Side-chain changes in a nanobody against a helix-turn-helix protein

The target was a bacterial protein containing a helix-turn-helix domain. Its binding site spanned helices and adjoining loops, where leucines and aromatic residues lay among charged side chains. The binder was a nanobody of 122 residues, with three binding loops, CDR1 to CDR3. All structures and effects described here came from computation and were not measured by experiment.

Target sequence: MESQTAYKLLFTDYPDVVNVEQMCEMLGGICDKTAYRLLKSGKIKSFIVGRRYRIPKLNILEYLDLIEKSTA

Starting nanobody sequence: EVQVVESGGGLVQPGGSLRLSCAASGFGPGDIILVMGWYRQAPGNQHERVAIISAMGYTLYPDSVKGRFTISRDNAKNTGYLQMNSLKSEDTAVYYCATRSIDEDIHLTRYWGQGTQVTVSS

Here is the predicted structure of the unmutated complex.
Amino acid sequence: MESQTAYKLLFTDYPDVVNVEQMCEMLGGICDKTAYRLLKSGKIKSFIVGRRYRIPKLNILEYLDLIEKSTA
Amino acid sequence: EVQVVESGGGLVQPGGSLRLSCAASGFGPGDIILVMGWYRQAPGNQHERVAIISAMGYTLYPDSVKGRFTISRDNAKNTGYLQMNSLKSEDTAVYYCATRSIDEDIHLTRYWGQGTQVTVSS
Repeated sequence: MESQTAYKLLFTDYPDVVNVEQMCEMLGGICDKTAYRLLKSGKIKSFIVGRRYRIPKLNILEYLDLIEKSTA
Repeated sequence: EVQVVESGGGLVQPGGSLRLSCAASGFGPGDIILVMGWYRQAPGNQHERVAIISAMGYTLYPDSVKGRFTISRDNAKNTGYLQMNSLKSEDTAVYYCATRSIDEDIHLTRYWGQGTQVTVSS
């Protein structure tokens, strides 16, 4: 319930799945190097499709501690 | 050394307003404060999150303060603010500012202030 509410209210200008550039913006302007380190380390869960990272917005919200962690 | 310092607390009558400030200092030039938040704790209770704001300015509030409290931040000054309007006796608590920041080595660290007392009483 709380996670769905935060999801609807936060980062509304961004799609459900973002690219690395969008993730950098959402994290306050971190550089690409930092973003790739977060993704490679697994600190922010993501998928690779066609050699490009695809990052679910929900995973960024979890990393920021803005929602409760999902079950898994 | 990173420091987080709250100010602006005090005694106010019901229906009144207060503005809290959170000054964060000691961050390196490459550090980014990802989230600033305000938490409160009344005696005998657990901490309650009352407002958060992301680096991009997105905000979230629980129903207990929604419409009455407004969080903002000034990224250039690493300072956050909590405007509290229409205060009720239930808002009496120690208010803490907390930050979550990331450094160049991707260390995510939370820093807490010492707290500022807000008392709403006739």

Residues were numbered sequentially along each chain, without an antibody numbering scheme. Every mutation was in the binder, and each variant was compared with the baseline, the best design up to that point.

With L34F+V35I, the nanobody was predicted to bind less strongly than the starting design. In CDR1, L34 had rested against target L27 and L64, and V35 against target L64 and L66. Both replacements added bulk, which may have crowded this leucine patch, but the variant could not be placed reliably enough to show a cause.

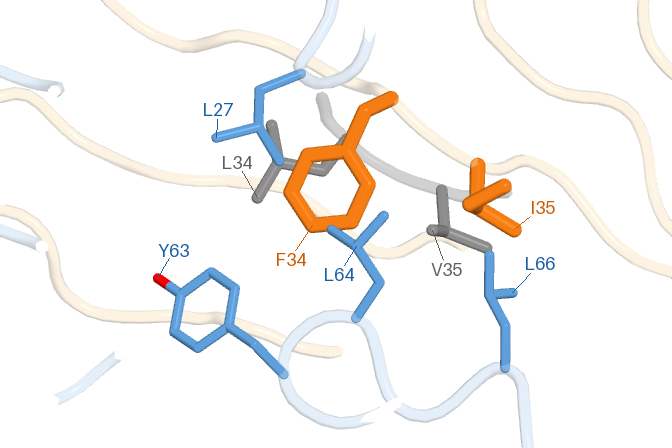
L34F+V35I is shown near target L27, Y63, L64 and L66, with old side chains in gray, new ones in orange and target residues in blue. The close-ups each come from a single predicted structure, whose polar contacts are dashed; some don't hold up in repeat predictions, and the text doesn't count them.

Next to the unchanged baseline, the L34P+R110E variant was predicted to bind far better. P34 kept the contacts with target L27 and L64, while E110 in CDR3 gave up the arginine's salt bridge to target D65. Binder R100 gained a hydrogen bond to the backbone of target L64, and binder I102 moved from target L38 to L27 and Y63. Proline restricts the backbone and may have held CDR1 in a favorable shape, although neither mutation was tested alone. Both were carried forward.

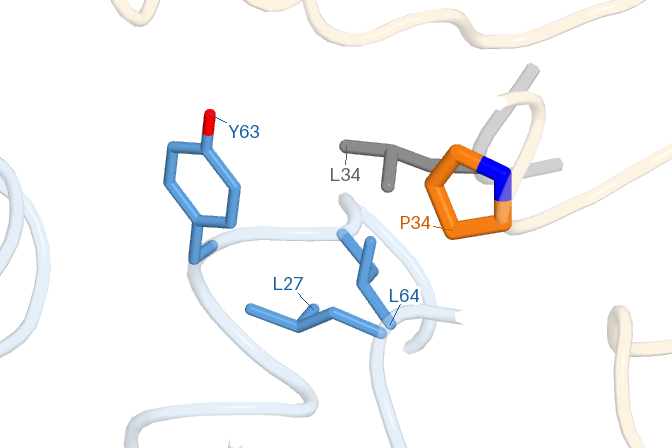
L34P is shown beside target L27, Y63 and L64.

With Y58L in place, the binder was expected to bind far worse. Y58 in CDR2 had lain against target L10 and F11 and formed hydrogen bonds to both the backbone and side chain of target D13. Leucine preserved the nonpolar contacts but had no hydroxyl group to offer D13. New contacts elsewhere with target Y7 apparently did not make up for the loss.

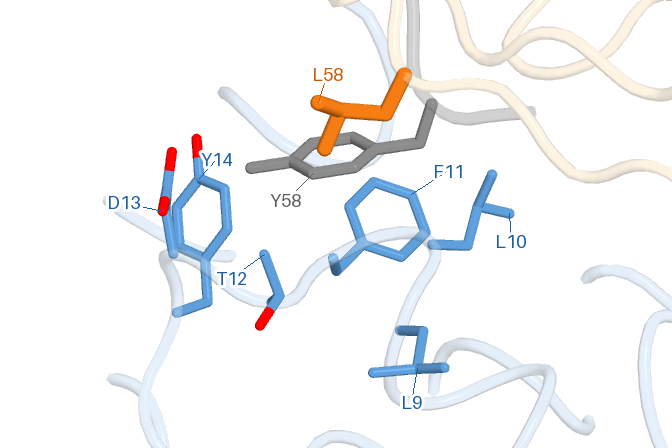
Y58L is shown along the target loop, including L10, F11 and D13.

In the modelled complex, I32N+I106R was an affinity-reducing change. N32 in CDR1 still touched target I30 and made a hydrogen bond to the backbone of target G28. In CDR3, I106 had fitted against target R37, L38 and K43, whereas R106 lost that packing and brought a positive charge close to R37. Repulsion was a plausible cause, though the asparagine may also have contributed.

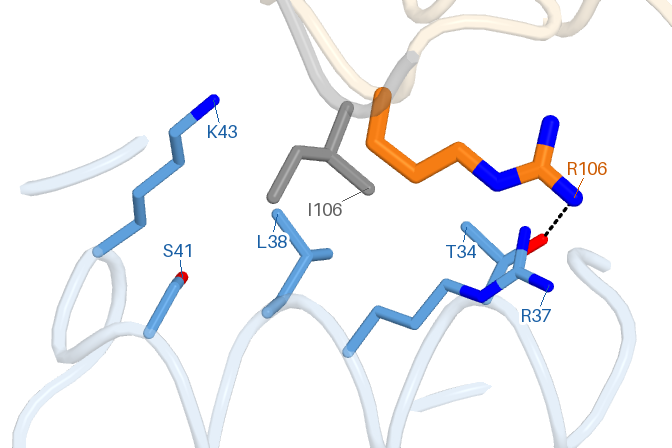
I106R is shown facing target R37, L38 and K43.

The predicted result of Y58E+I102M was much poorer binding. E58 remained against target L10 and F11 and bonded to the F11 backbone, but it lost both hydrogen bonds to target D13, an acidic residue unlikely to welcome a glutamate. M102 in CDR3 kept target Y63 and exchanged L27 for I30 and L38. Binder E110 also came near the like charge of target D65, so several effects may have added together.

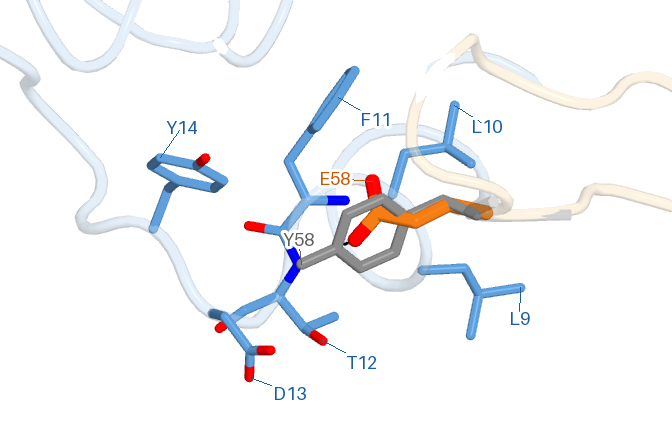
Y58E is shown near target L10, F11 and D13.

When given Y58W+T59F, the binder was predicted to bind much less strongly. Tryptophan spread along target L10, F11, T12 and D13 without reproducing the tyrosine's hydrogen bonds, and binder M56 lost contact with target Y14. Binder position 59 only grazed the target with either side chain. The result suggested that a broader ring was no substitute for the bonds to D13, although an indirect effect of F59 could not be excluded.

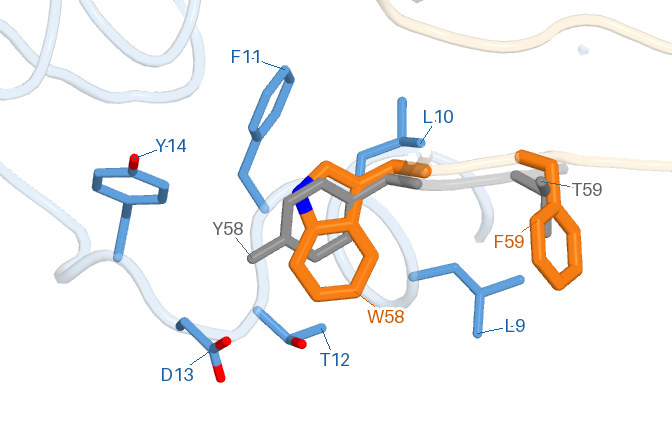
Y58W+T59F is shown beside target residues L9 through Y14.

Compared with the baseline, M56R+R100L bound far worse in the prediction. R56 in CDR2 retained the methionine's contacts with target Y14 and E25 and added a hydrogen bond to Y14, but nearby binder Y58 lost its bond to the target D13 backbone. In CDR3, R100 had donated hydrogen bonds to the backbone of target L64 and D65, while leucine merely leaned on L64. The lost backbone bonds probably outweighed the gain.

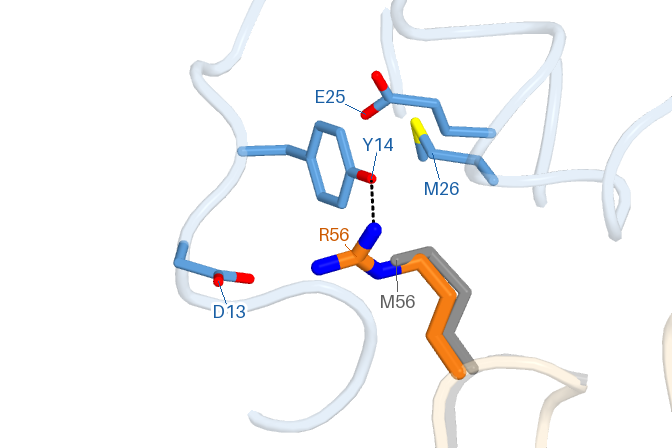
M56R is shown with target D13, Y14, E25 and M26.

With L60W in place, weaker binding was expected. L60 in CDR2 had nestled among target T5, A6, L9 and L10. Tryptophan kept A6 and L10 and reached target Y7, but left T5 and L9. Its neighbors also suffered: binder I52 and M56 lost target L66 and Y14, respectively, and binder Y58 lost its bond to the target D13 backbone. The large ring seemed to disturb the seating of the whole loop.

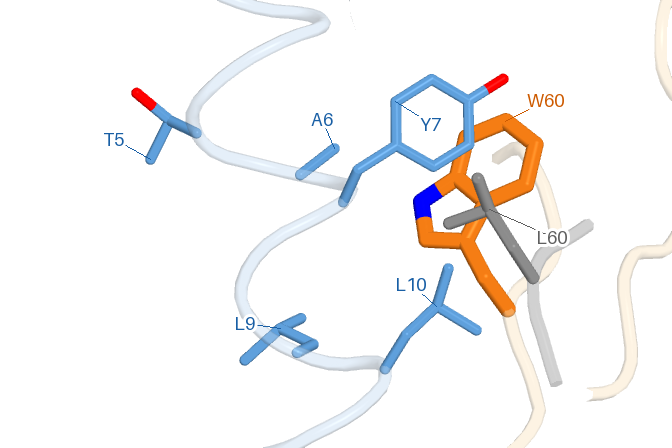
L60W is shown against target T5, A6, Y7, L9 and L10.

P34I was computed to be a strongly affinity-reducing change. Proline had sat against target L27 and L64, but the isoleucine variant gave no dependable binding arrangement, so its contacts could not explain the result. This single mutation did establish that proline mattered in the baseline. Because isoleucine is also nonpolar, the proline's compact ring or backbone constraint was the likely advantage.

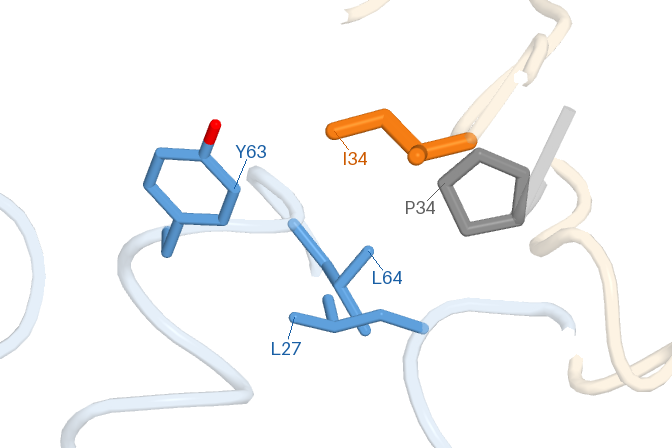
P34I is shown near target L27, Y63 and L64.

For M56I, the prediction was improved binding. Isoleucine maintained the contacts with target Y14 and E25 and added one with target F11. A branched side chain has fewer conformations than methionine, and it may have settled against these two aromatic residues at a smaller cost in flexibility. M56I joined L34P and R110E in the baseline.

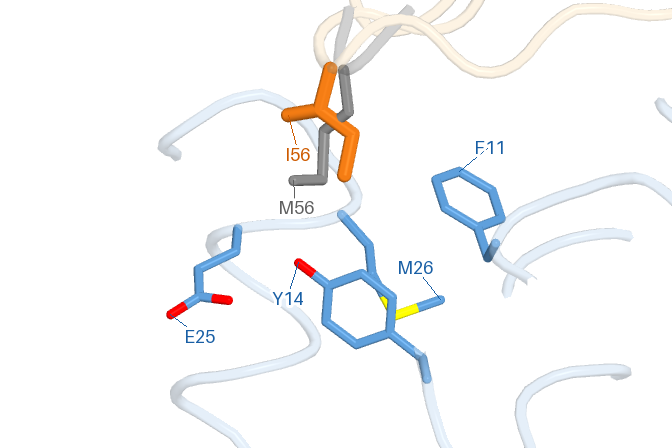
M56I is shown among target F11, Y14, E25 and M26.

Adding P34V+R100L to this baseline was predicted to weaken binding greatly. Valine still touched target L27 and L64 but lacked the proline ring. L100 again forfeited the hydrogen bonds to the backbone of target L64 and D65, and binder I106 lost its backbone hydrogen bond to target Y63. A new salt bridge from binder D105 to target R37 was apparently insufficient compensation. The shares of the two mutations could not be separated.

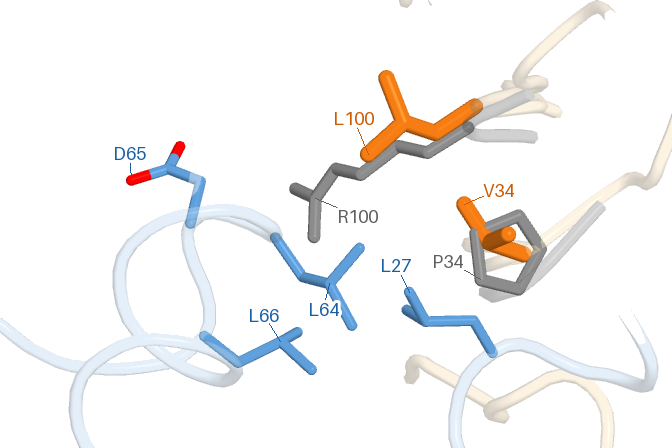
P34V+R100L is shown with target L27, L64, D65 and L66.

Relative to the baseline, the I32F variant was modelled as a worse binder. Isoleucine had contacted both G28 and I30 in a target loop, while phenylalanine touched only I30. The rigid aromatic ring may have been too large to lie comfortably along this glycine-rich stretch, though the small change in contacts left the cause uncertain.

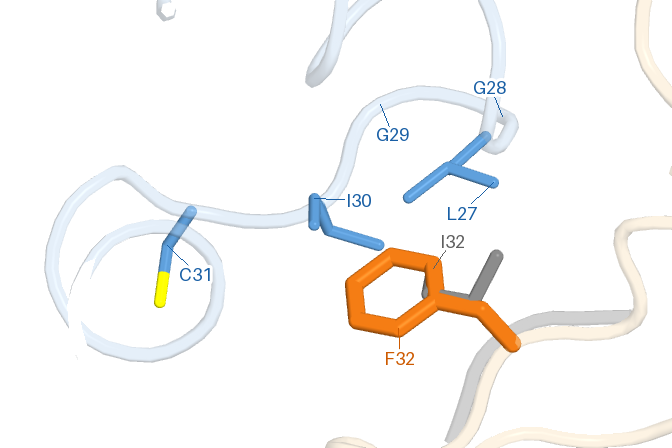
I32F is shown beside the target loop containing G28, G29 and I30.

Carrying I106V+L108G, the nanobody was expected to bind far worse. Both mutations shortened CDR3 side chains. V106 kept target R37 and L38 but lost target K43 and the backbone hydrogen bond to target Y63. L108 had covered target Y63 and L64, whereas glycine scarcely reached Y63. Less buried nonpolar surface, perhaps together with a more flexible loop, offered a reasonable explanation.

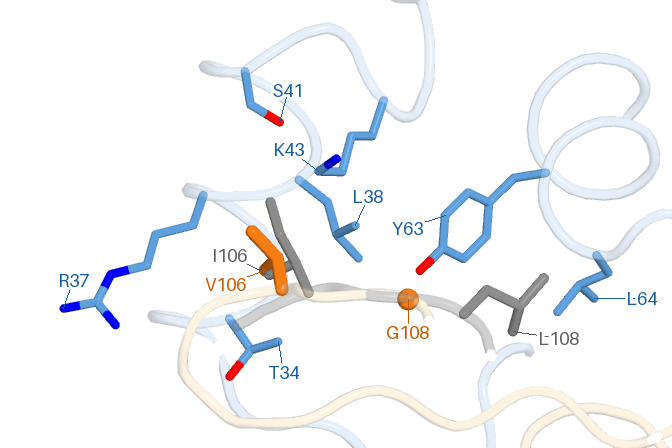
I106V+L108G is shown near target R37, L38, K43, Y63 and L64.

In the computed complex, I32V+S54T was an affinity-enhancing change. V32 stayed against target I30 without touching G28, and T54 in CDR2 met target F11 as serine had. Binder I56 lost contact with target E25. These contacts did not explain the gain. The extra methyl group of threonine may have fitted F11 more snugly, but neither mutation could be credited alone. Both entered the baseline.

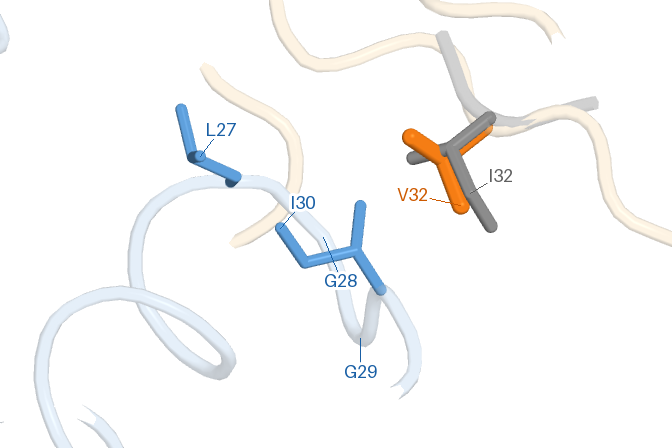
I32V is shown alongside target L27, G28, G29 and I30.

The computed outcome of I56F was much poorer binding. In the updated baseline, I56 lay against target F11, Y14 and M26. Phenylalanine lost all of these and touched target E25 instead. Although hydrophobic, the flat ring apparently could not occupy the space that suited a compact, branched side chain.

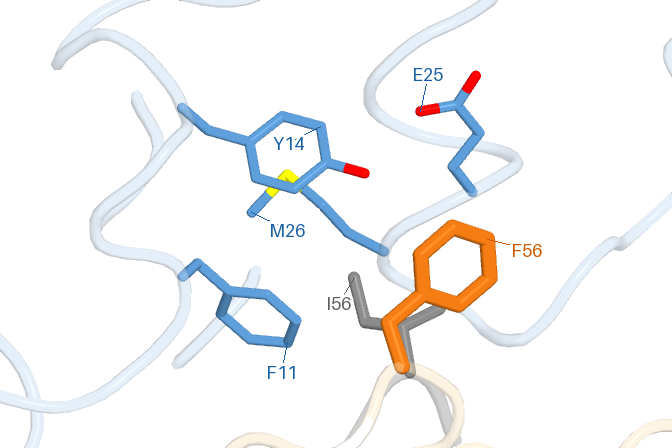
I56F is shown with target F11, Y14, E25 and M26.

With I56W+Y58L, the nanobody was predicted to bind much less strongly. W56 kept target Y14 and M26 and reached target L61 and L64, while L58 shifted to target L9 and T12 and made no hydrogen bonds to target D13. Binder positions 54, 56 and 58 all lost target F11, which suggested that CDR2 had been displaced. Y58L had already been very unfavorable alone, so the cost of the tryptophan remained unclear.

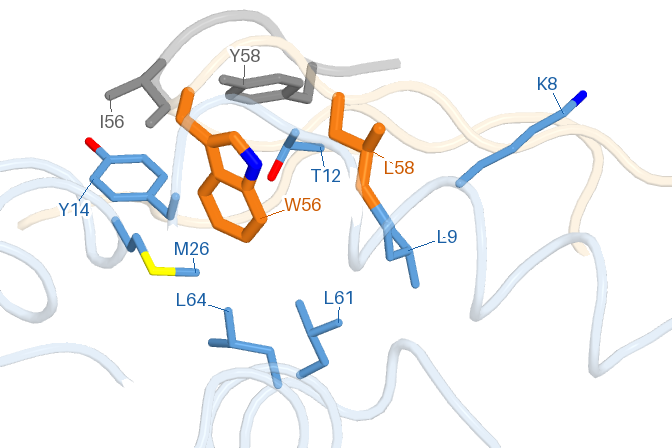
I56W+Y58L is shown near target L9, T12, Y14, M26, L61 and L64.

The best design overall carried I32V+L34P+S54T+M56I+R110E. It was predicted to bind far better than the starting nanobody, and its interface was modelled with confidence.

Final nanobody sequence: EVQVVESGGGLVQPGGSLRLSCAASGFGPGDVIPVMGWYRQAPGNQHERVAIITAIGYTLYPDSVKGRFTISRDNAKNTGYLQMNSLKSEDTAVYYCATRSIDEDIHLTEYWGQGTQVTVSS

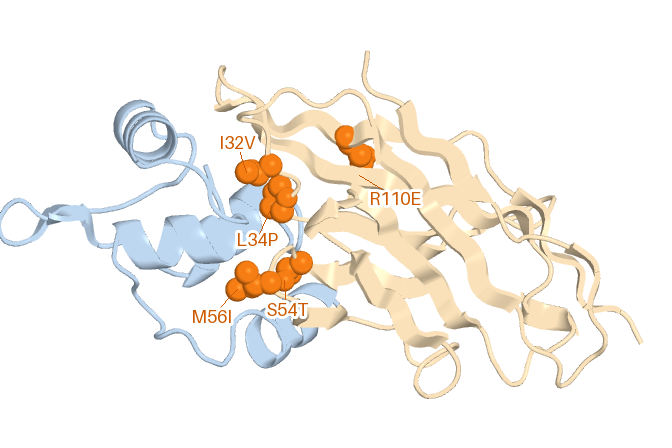
The final complex is shown with the target in pale blue, the binder in pale orange and the side chains that differ from the start as orange spheres.

Taken together, the predictions favored compact nonpolar side chains supported by well-placed hydrogen bonds. In CDR1, this meant proline at 34 against target L27 and L64, with valines at 32 and 35. In CDR2, it meant isoleucine at 56 against target F11, Y14 and M26, tyrosine at 58 to cover target L10 and F11 while bonding to D13, and leucine at 60 against target A6, L9 and L10. In CDR3, the preferred designs kept arginine at 100 to engage target D65 and the L64 backbone, together with I102, I106 and L108 around target Y63. Binder V32, T54 and E110 were supported only as members of pairs.

The predictions disfavored aromatic replacements at binder positions 32, 56 and 60, and every tested departure from P34 or Y58. On the evidence of paired mutations, they also argued against removing R100, trimming binder positions 106 and 108, or placing a positive charge next to target R37.